The target is the addiction module toxin RelE from Bosea: MGDVYKFKPFARYARKAGISDAMLCRAAQEIEAGRVDADLGGGVVKQRVARDGEGRSGGFRTIVLFRVGTSLFFIRGFARNERDNITAVELTLLKQASAVTLSLPPAAIQKAIAAGEIIEIDCGVRS

The starting binder is an antibody Fv, numbered sequentially along each chain: VH: EVQLQQSGAELVKPGASVKLSCTASGFTLIDHILHWVKQRPEQGLEWIGRIDTSSGNTKYDPKFQGKATITADTSSNAAYLQLSSLTSEDTAVYFCARGRSRYHYWGQGTLVTVSS VL: DIVLTQSPASLAVSLGQRATISCRASESVTYESRDSLHWYQQKPGQPPKLLIYRASTLQSGIPTRFSGSGSRTDFTLTINPVEADDVATYYCQQSVNAIAAFGGGTKLEIK

Computed backbone of the complex, before any changes:
């Protein structure tokens, strides 16, 4: 089991969109079990998450994350009525950002976590 | 530099109350959980409780219910621990810590001495 | 709630040898295939320092001579080889139900 994170701009989006850490943890479990909705290459994954207690037909959000080693980094979400397609240019930028994240030394990642630019999500805790 | 800066030592009388502060620098408290941990002289660590700074929701160890009150003020980037009805059992160092289930970032601790 | 029992309470180990510290939980600390069991080192006058999280994951910056193992209720911290800088008290901690508890601690000394 790897570490799960969210970037600070995504954390702000998630608060406004009602995306809980429990929802993100469920997405992480699905990905760890091999249930990836869209693997876009270069470590970039697009995944749908259902709201707790509503099921998939009752409401979900589309999110984008990076798979970096055994760790997951949530980076982007879409507005409720926004199309969730990613242009070729956007995908190129996401793949570049994923590669940069993979190349960071552990100390740089720890500095970003300390500053709150990267926020830890703990999926081992019963709510 | 990321720090949790705690308020200075307190010397207080039995029956009084005290309010300890933990101020974050180098990051904003919103999106984080702050915890308080007690350590009596030459004793182990005791978890007191936590606050989710985004919602204001708190959780406490049952033995600190009624003893401890945890609050946060995101505008001042600080969390607080209030201890009421102090007794000699409350003489301890009190730490604040950042984390959800595990605590990598800690304050330096605040000594509270309850003496008649 | 969940009680953590550490053993031994104190331990003396020669430099270069292995130290083994046990932590037993009164109930499983496993949730969603993750063990919410963490290990800390504390030296006098300092706050605790996180060593190992989720039973076996080494915190960044911690030497590989520290390792953790175990699952559910039975956990072990291993220091191999022991160095002079390892003289400290070690604590396990769980928070699987968002209410945390620490073990009683194990003092490590060099003999």
């Amino acid at each position: 089991m790897g570490d799960v994170y969210k970037f600070k701009p995504f954390a702000r989006y998630a608060r406004k969109a009602g995306i809980s850490d429990a929802m993100l943890c469920r997405a992480a479990q699905e990905i760890e079990a091999g249930r990836v909705d869209a693997d876009l290459g270069g470590g970039v994954v697009k995944q749908r998450v259902a709201r707790d207690g509503e099921g998939r037909s009752g409401g979900f959000r589309t999110i984008v994350l990076f798979r970096v080693g055994t760790s997951l980094f949530f980076i982007r979400g879409f507005a409720r009525n926004e199309r969730d397609n990613i242009t070729a240019v956007e995908l190129t930028l996401l793949k570049q950002a994923s590669a940069v994240t993979l190349s960071l030394p552990p100390a740089a990642i720890q500095k970003a976590i300390a500053a709150g630019e990267i926020i830890e999500i703990d999926c081992g805790v019963r709510s | 530099e990321v720090q949790l800066q705690q308020s200075g030592a307190e010397l207080v009388k039995p029956g009084a109350s005290v309010k300890l502060s933990c101020t974050a620098s180098g990051f904003t408290l919103i999106d984080h959980i702050l915890h308080w941990v007690k350590q009596r002289p030459e004793q182990g660590l005791e978890w007191i409780g936590r606050i989710d700074t985004s919602s204001g929701n708190t959780k406490y160890d049952p033995k600190f219910q009624g003893k401890a009150t945890i609050t946060a003020d995101t505008s001042s980037n600080a969390a607080y621990l209030q201890l009421s009805s102090l007794t000699s059992e409350d003489t301890a160092v009190y730490f604040c810590a950042r984390g959800r289930s595990r605590y990598h970032y800690w304050g330096q601790g605040t000594l509270v001495t309850v003496s008649s | 709630d969940i009680v953590l029992t550490q053993s031994p309470a104190s331990l003396a180990v020669s430099l270069g040898q292995r130290a083994t510290i046990s932590c037993r939980a009164s109930e499983s600390v496993t949730y969603e295939s993750r063990d919410s069991l963490h290990w800390y080192q504390q030296k006098p006058g300092q706050p605790p320092k996180l060593l190992i999280y989720r039973a076996s994951t080494l915190q960044s910056g911690i030497p590989t001579r520290f390792s953790g193992s175990g699952s559910r209720t039975d956990f072990t911290l291993t220091i191999n080889p022991v160095e002079a800088d390892d003289v400290a008290t070690y604590y396990c901690q769980q928070s699987v139900n968002a209410i945390a508890a620490f073990g009683g601690g194990t003092k490590l000394e060099i003999k």

The heavy chain meets target helix residues R15, D21 and A114, along with E120 and D122. The light chain covers the target's N-terminus and its C-terminal tail, C123 to R126. All structures and binding effects here are computed, not measured. Each mutant is compared with the parent, the best design so far.

## Two arginines

Heavy-chain R102 forms salt bridges with target E120 and D122, and light-chain R54 with target D3. Is predicted binding lower or higher after R102→K and R54→N?

Higher, and this mutant becomes the parent. K102 keeps only the E120 bridge, and N54 makes no steady contact. The contacts don't explain the gain, though the D122 and D3 bridges appear dispensable.

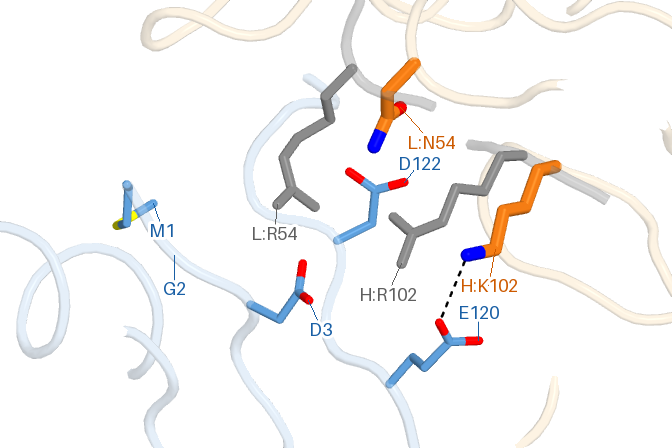
Heavy-chain R102→K and light-chain R54→N near target D3, E120 and D122, with old side chains gray, new ones orange and target residues blue. These views use one predicted model apiece and draw its polar contacts as dashes; the text follows the consensus of the predictions, so the two can differ.

## Edges of the site

Heavy-chain T28 grazes target K8, heavy-chain L29 has no steady contact, and light-chain A98 brushes target V125 and R126. Do T28→E, L29→I and A98→S weaken or strengthen the modelled association?

They strengthen it, and all are carried into the new parent. E28 and heavy-chain D31 now pair with K8, S98 hydrogen-bonds to the R126 backbone, and I29 stays out of contact. The added polar bonds probably help, though their shares can't be separated.

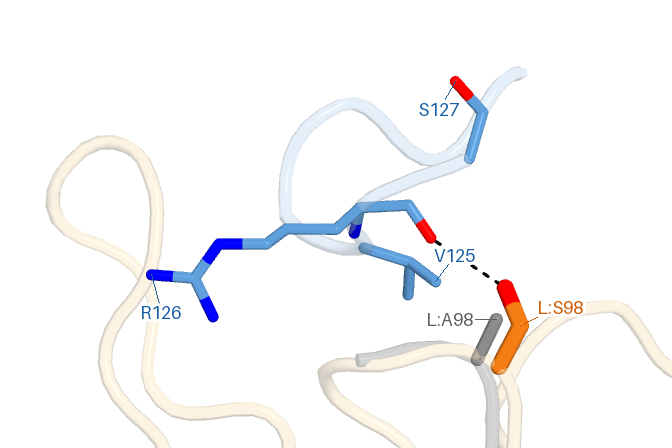
Light-chain A98→S beside target V125, R126 and S127.

## An acid beside R126

Light-chain N97 hydrogen-bonds to target R126, while heavy-chain Y103 has no steady contact. What is the predicted verdict on N97→E with Y103→L?

Neutral, so the parent stays. E97 only skims R126, and L103 remains uninvolved. The N97 hydrogen bond seems expendable.

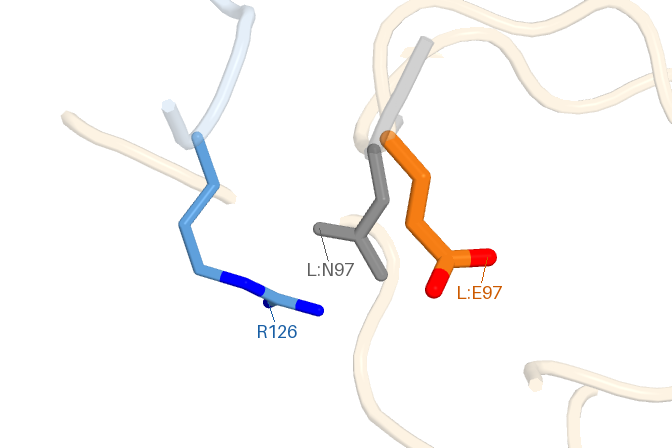
Light-chain N97→E beside target R126.

## Heavy-chain 100 and CDR-L1

Heavy-chain R100, though near target K6, forms a salt bridge with D21 and bonds to the E120 backbone. Light-chain S36 brushes target G124 and V125; light-chain V29 has no steady contact. Is computed binding lower or higher after R100→T, V29→L and S36→Y?

Much lower. T100 rests against target D122, Y36 against G124, and L29 finds no partner. Losing arginine's reach and charge is a plausible cause.

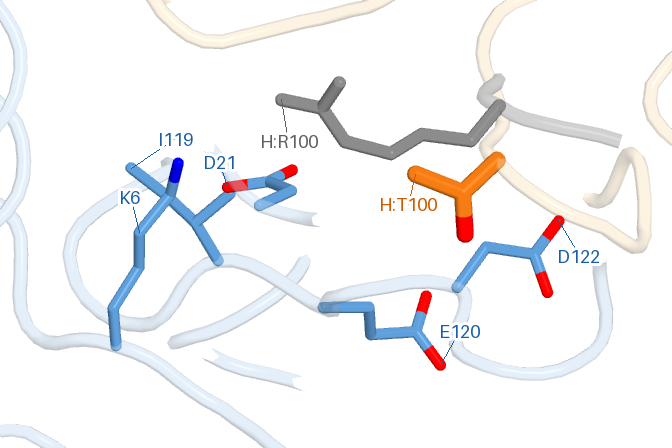
Heavy-chain R100→T among target K6, D21, E120 and D122.

## Positions 33 and 36

Heavy-chain I33 has no steady contact, and light-chain S36 lies lightly against the target's tail. Does I33→K with S36→Y weaken or strengthen the predicted association?

It weakens it greatly, and no reliable complex emerges. Y36 was accommodated in the previous, also poor, mutant, so K33 may add trouble of its own.

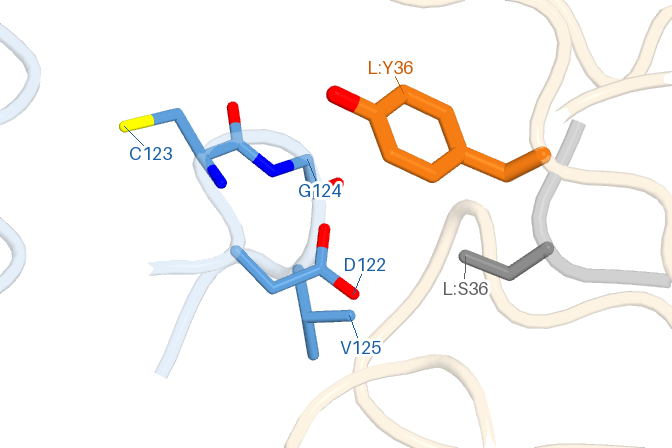
Light-chain S36→Y near target C123, G124 and V125.

## Both chains at the tail

Heavy-chain R100 holds target D21, heavy-chain S101 hydrogen-bonds to D122, and light-chain Y31 lies along G124 to R126. What do the predictions make of R100→Y, S101→T and Y31→A?

They are highly detrimental, with the binder's placement uncertain. Removing a salt bridge and a broad ring together may be too much.

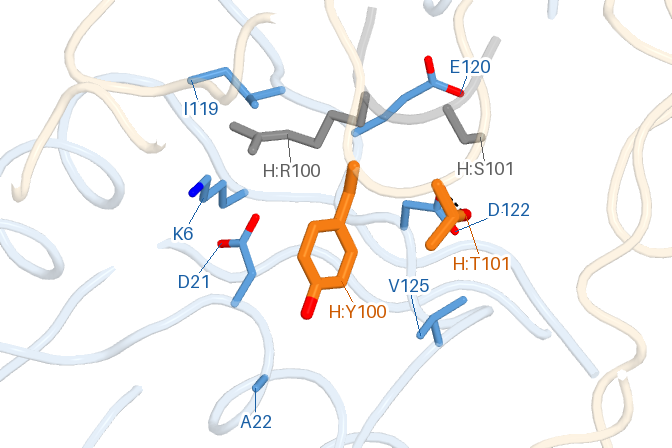
Heavy-chain R100→Y and S101→T near target D21, E120 and D122.

## Shorter side chains

Heavy-chain E28 pairs with target K8, light-chain Y31 covers the tail, and light-chain E32 hydrogen-bonds to target Q29. Is predicted binding lower or higher after E28→D, Y31→S and E32→N?

Lower. D28 keeps its bridge, and N32 keeps Q29 while adding the C123 backbone. S31 touches only R126, so lost packing on G124 and V125 is the likeliest cost.

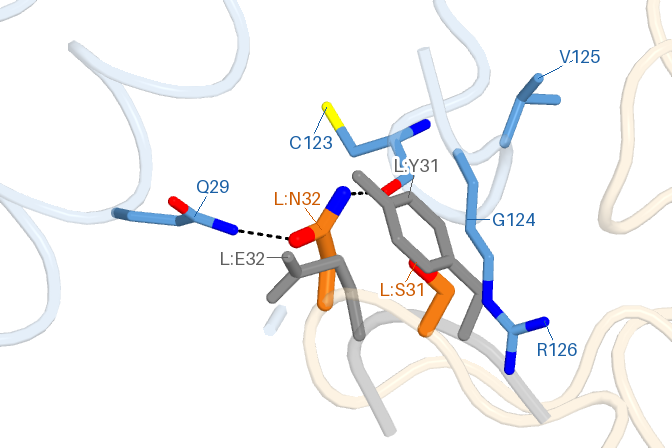
Light-chain Y31→S and E32→N near target Q29 and C123 to R126.

## Three CDR-L1 positions

In the light chain, Y31 covers the tail, E32 bonds to target Q29, and R34 bonds to the backbone of target M1 and G2. Do Y31→S, E32→R and R34→K weaken or strengthen the computed association?

They weaken it sharply. R32 reaches M1, Q29 and C123, and K34 pairs with target D3, but S31 meets only G124. The new contacts apparently cannot replace the ring and R34's backbone bonds.

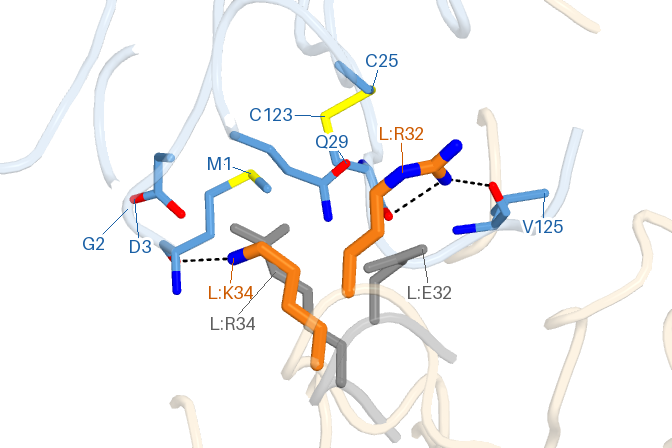
Light-chain E32→R and R34→K near target M1, D3, Q29 and C123.

## Two neighbors of R126

Light-chain Y31 and N97 both touch target R126. What is the predicted verdict on Y31→S with N97→E?

Strongly detrimental. E97 gains a salt bridge with R126, but S31 scarcely meets the tail. Since E97 was tolerated earlier, the missing ring is the likely cause.

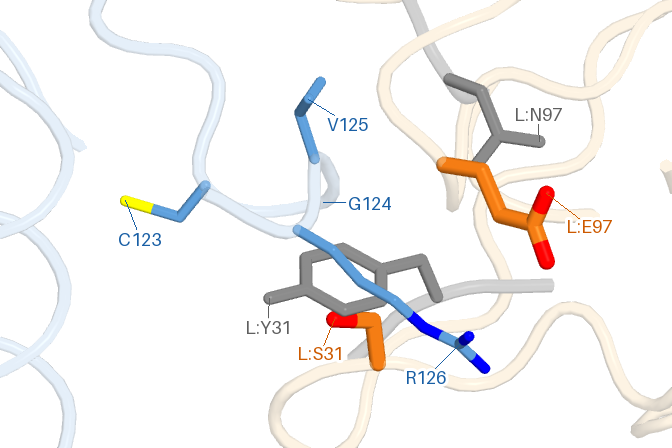
Light-chain Y31→S and N97→E beside target G124 to R126.

## Along the target's tail

In the light chain, T30 grazes target R126, Y31 lies against it, and V96 bonds to it backbone to backbone. Is modelled binding lower or higher after T30→V, Y31→D and V96→I?

Far lower, with no trustworthy arrangement to inspect. Aspartate presumably cannot cover glycine and valine as a ring does, though the other mutations may contribute.

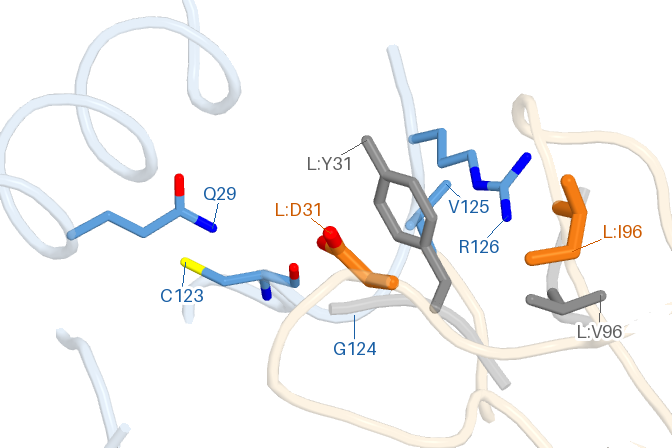
Light-chain Y31→D and V96→I near target G124 to R126.

## Heavy-chain 100 and light-chain 97

Heavy-chain R100 links target D21 and E120, and light-chain N97 bonds to R126. Does R100→T with N97→E weaken or strengthen the predicted association?

It weakens it greatly. T100 settles against target D122 and V125, and E97 pairs with R126. Given the earlier tolerance of E97, this points to the loss of R100.

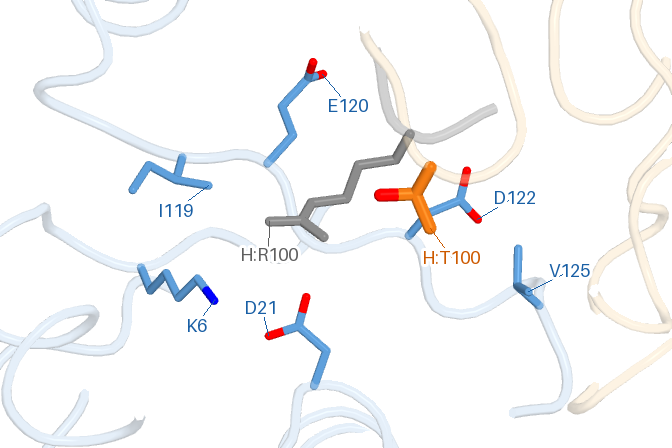
Heavy-chain R100→T near target D21, E120, D122 and V125.

## Aromatic substitutions

Heavy-chain I30 rests on target R15, heavy-chain Y105 on A114, and light-chain Y31 on the tail. What is the computed verdict on I30→Y, Y105→W and Y31→F?

Neutral; the parent is kept. Y30 shifts to target R12, W105 adds I113, and F31 preserves the packing on G124 to R126. The ring at 31 appears to matter more than its hydroxyl.

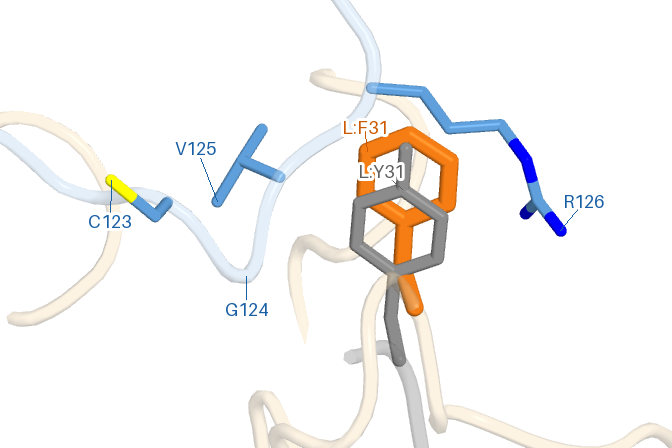
Light-chain Y31→F against target G124, V125 and R126.

## The two CDR3 loops

Heavy-chain R100 pairs with target D21, heavy-chain Y105 touches A114, and light-chain V96 bonds to the R126 backbone. Is predicted binding lower or higher after R100→D, Y105→N and V96→L?

Much lower, and the complex is not modelled with confidence. D100 would face acidic D21, E120 and D122, so repulsion is a reasonable guess.

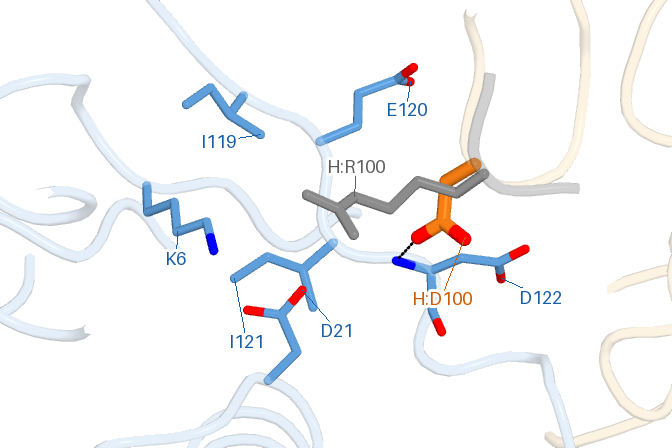
Heavy-chain R100→D among target K6, D21, E120 and D122.

## Nonpolar positions

Heavy-chain F27 leans on target A115, heavy-chain I30 on R15, and light-chain V96 adjoins R126. Do F27→I, I30→R and V96→L weaken or strengthen the modelled association?

They weaken it severely, leaving no dependable structure. R30 might repel R15. Every mutant that enlarges V96 also loses a reliable fit, although none tests that change alone.

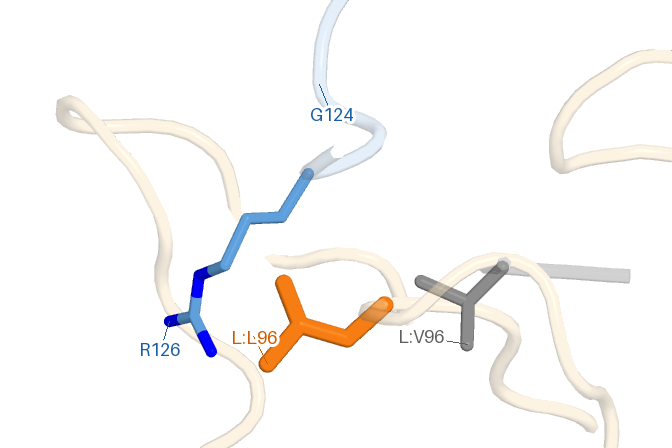
Light-chain V96→L near target G124 and R126.

## Positions 100 and 36

Heavy-chain R100 bonds to target D21 and E120, and light-chain S36 skims G124 and V125. What is the predicted verdict on R100→T with S36→Y?

Very detrimental. T100 again trades those bonds for contact with target D122. Y36 presses on G124, while light-chain Y31 loses V125 and R34 loses G124, suggesting that the added bulk also crowds its neighbors.

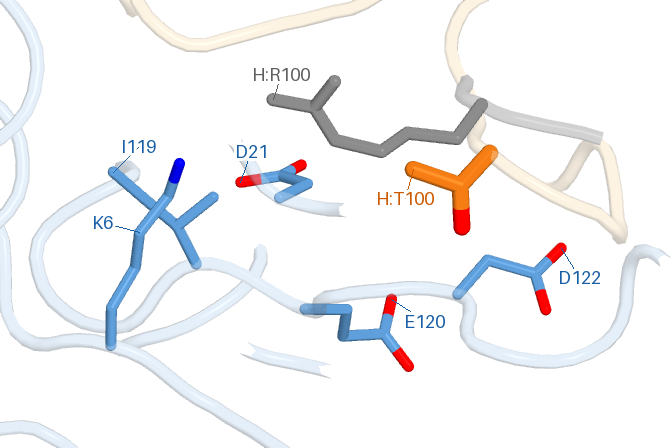
Heavy-chain R100→T near target D21, E120 and D122.

## Positions 105 and 98

Heavy-chain Y105 sits against target A114, and light-chain S98 hydrogen-bonds to the R126 backbone. Is computed binding lower or higher after Y105→S and the reversion S98→A?

Lower. S105 has no steady contact, and A98 lacks the hydroxyl for that bond. Either loss could account for the drop.

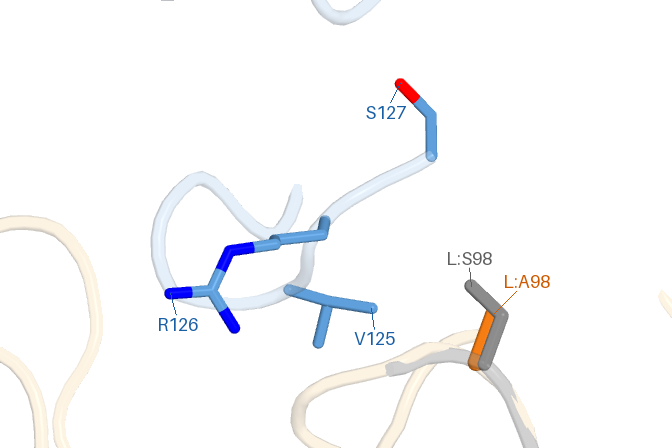
Light-chain S98→A beside target V125, R126 and S127.

## Glycines out and in

Heavy-chain G26 grazes target A114 and A115, light-chain S95 grazes V125, and light-chain S98 bonds to R126. Do G26→N, S95→G and S98→G weaken or strengthen the predicted association?

They weaken it greatly. N26 and G95 keep their faint contacts, but G98 loses its bond, and heavy-chain R100 releases the E120 backbone. The glycines may also loosen CDR-L3.

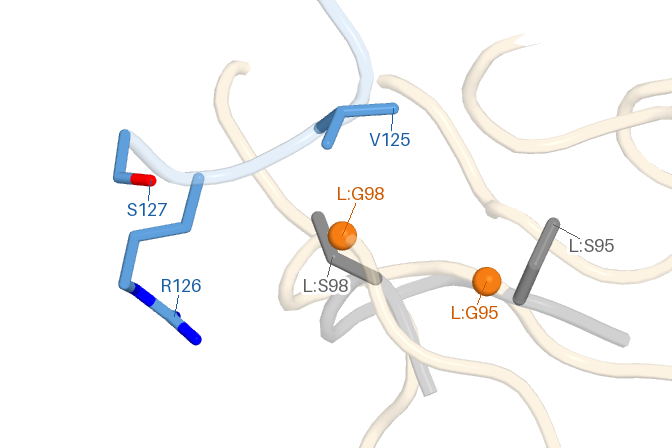
Light-chain S95→G and S98→G near target V125, R126 and S127.

## What does this target want?

The best design overall is the second mutant, carrying heavy-chain T28→E, L29→I and R102→K with light-chain R54→N and A98→S. It is confidently modelled and predicted to bind better than the start: VH: EVQLQQSGAELVKPGASVKLSCTASGFEIIDHILHWVKQRPEQGLEWIGRIDTSSGNTKYDPKFQGKATITADTSSNAAYLQLSSLTSEDTAVYFCARGRSKYHYWGQGTLVTVSS VL: DIVLTQSPASLAVSLGQRATISCRASESVTYESRDSLHWYQQKPGQPPKLLIYNASTLQSGIPTRFSGSGSRTDFTLTINPVEADDVATYYCQQSVNSIAAFGGGTKLEIK

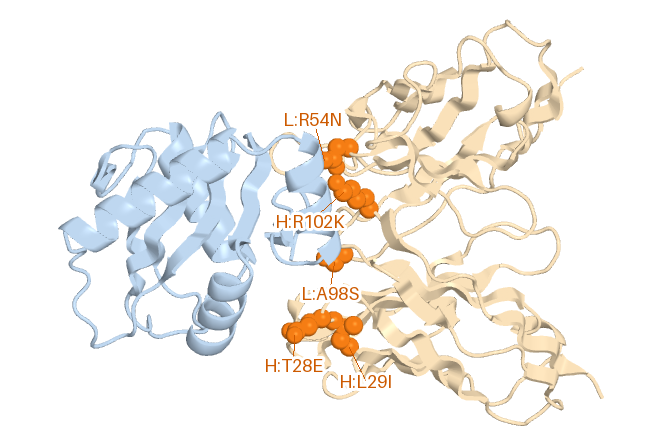
The final complex, with the target pale blue, the binder pale orange and side chains that differ from the start as orange spheres.

Although no mutation was tested alone, the predictions most consistently favor arginine at heavy-chain 100, reaching target D21 and the E120 backbone, and an aromatic ring at light-chain 31, covering target G124 to R126. More tentatively, they favor an acid at heavy-chain 28 for target K8, lysine at heavy-chain 102 for E120, an aromatic at heavy-chain 105 for A114, and serine at light-chain 98 for the R126 backbone.

They disfavor replacing heavy-chain R100, shrinking light-chain Y31, enlarging light-chain S36 or V96, and putting glycines into CDR-L3. New salt bridges to target D3 or R126 do not make up for lost packing on the tail in these models.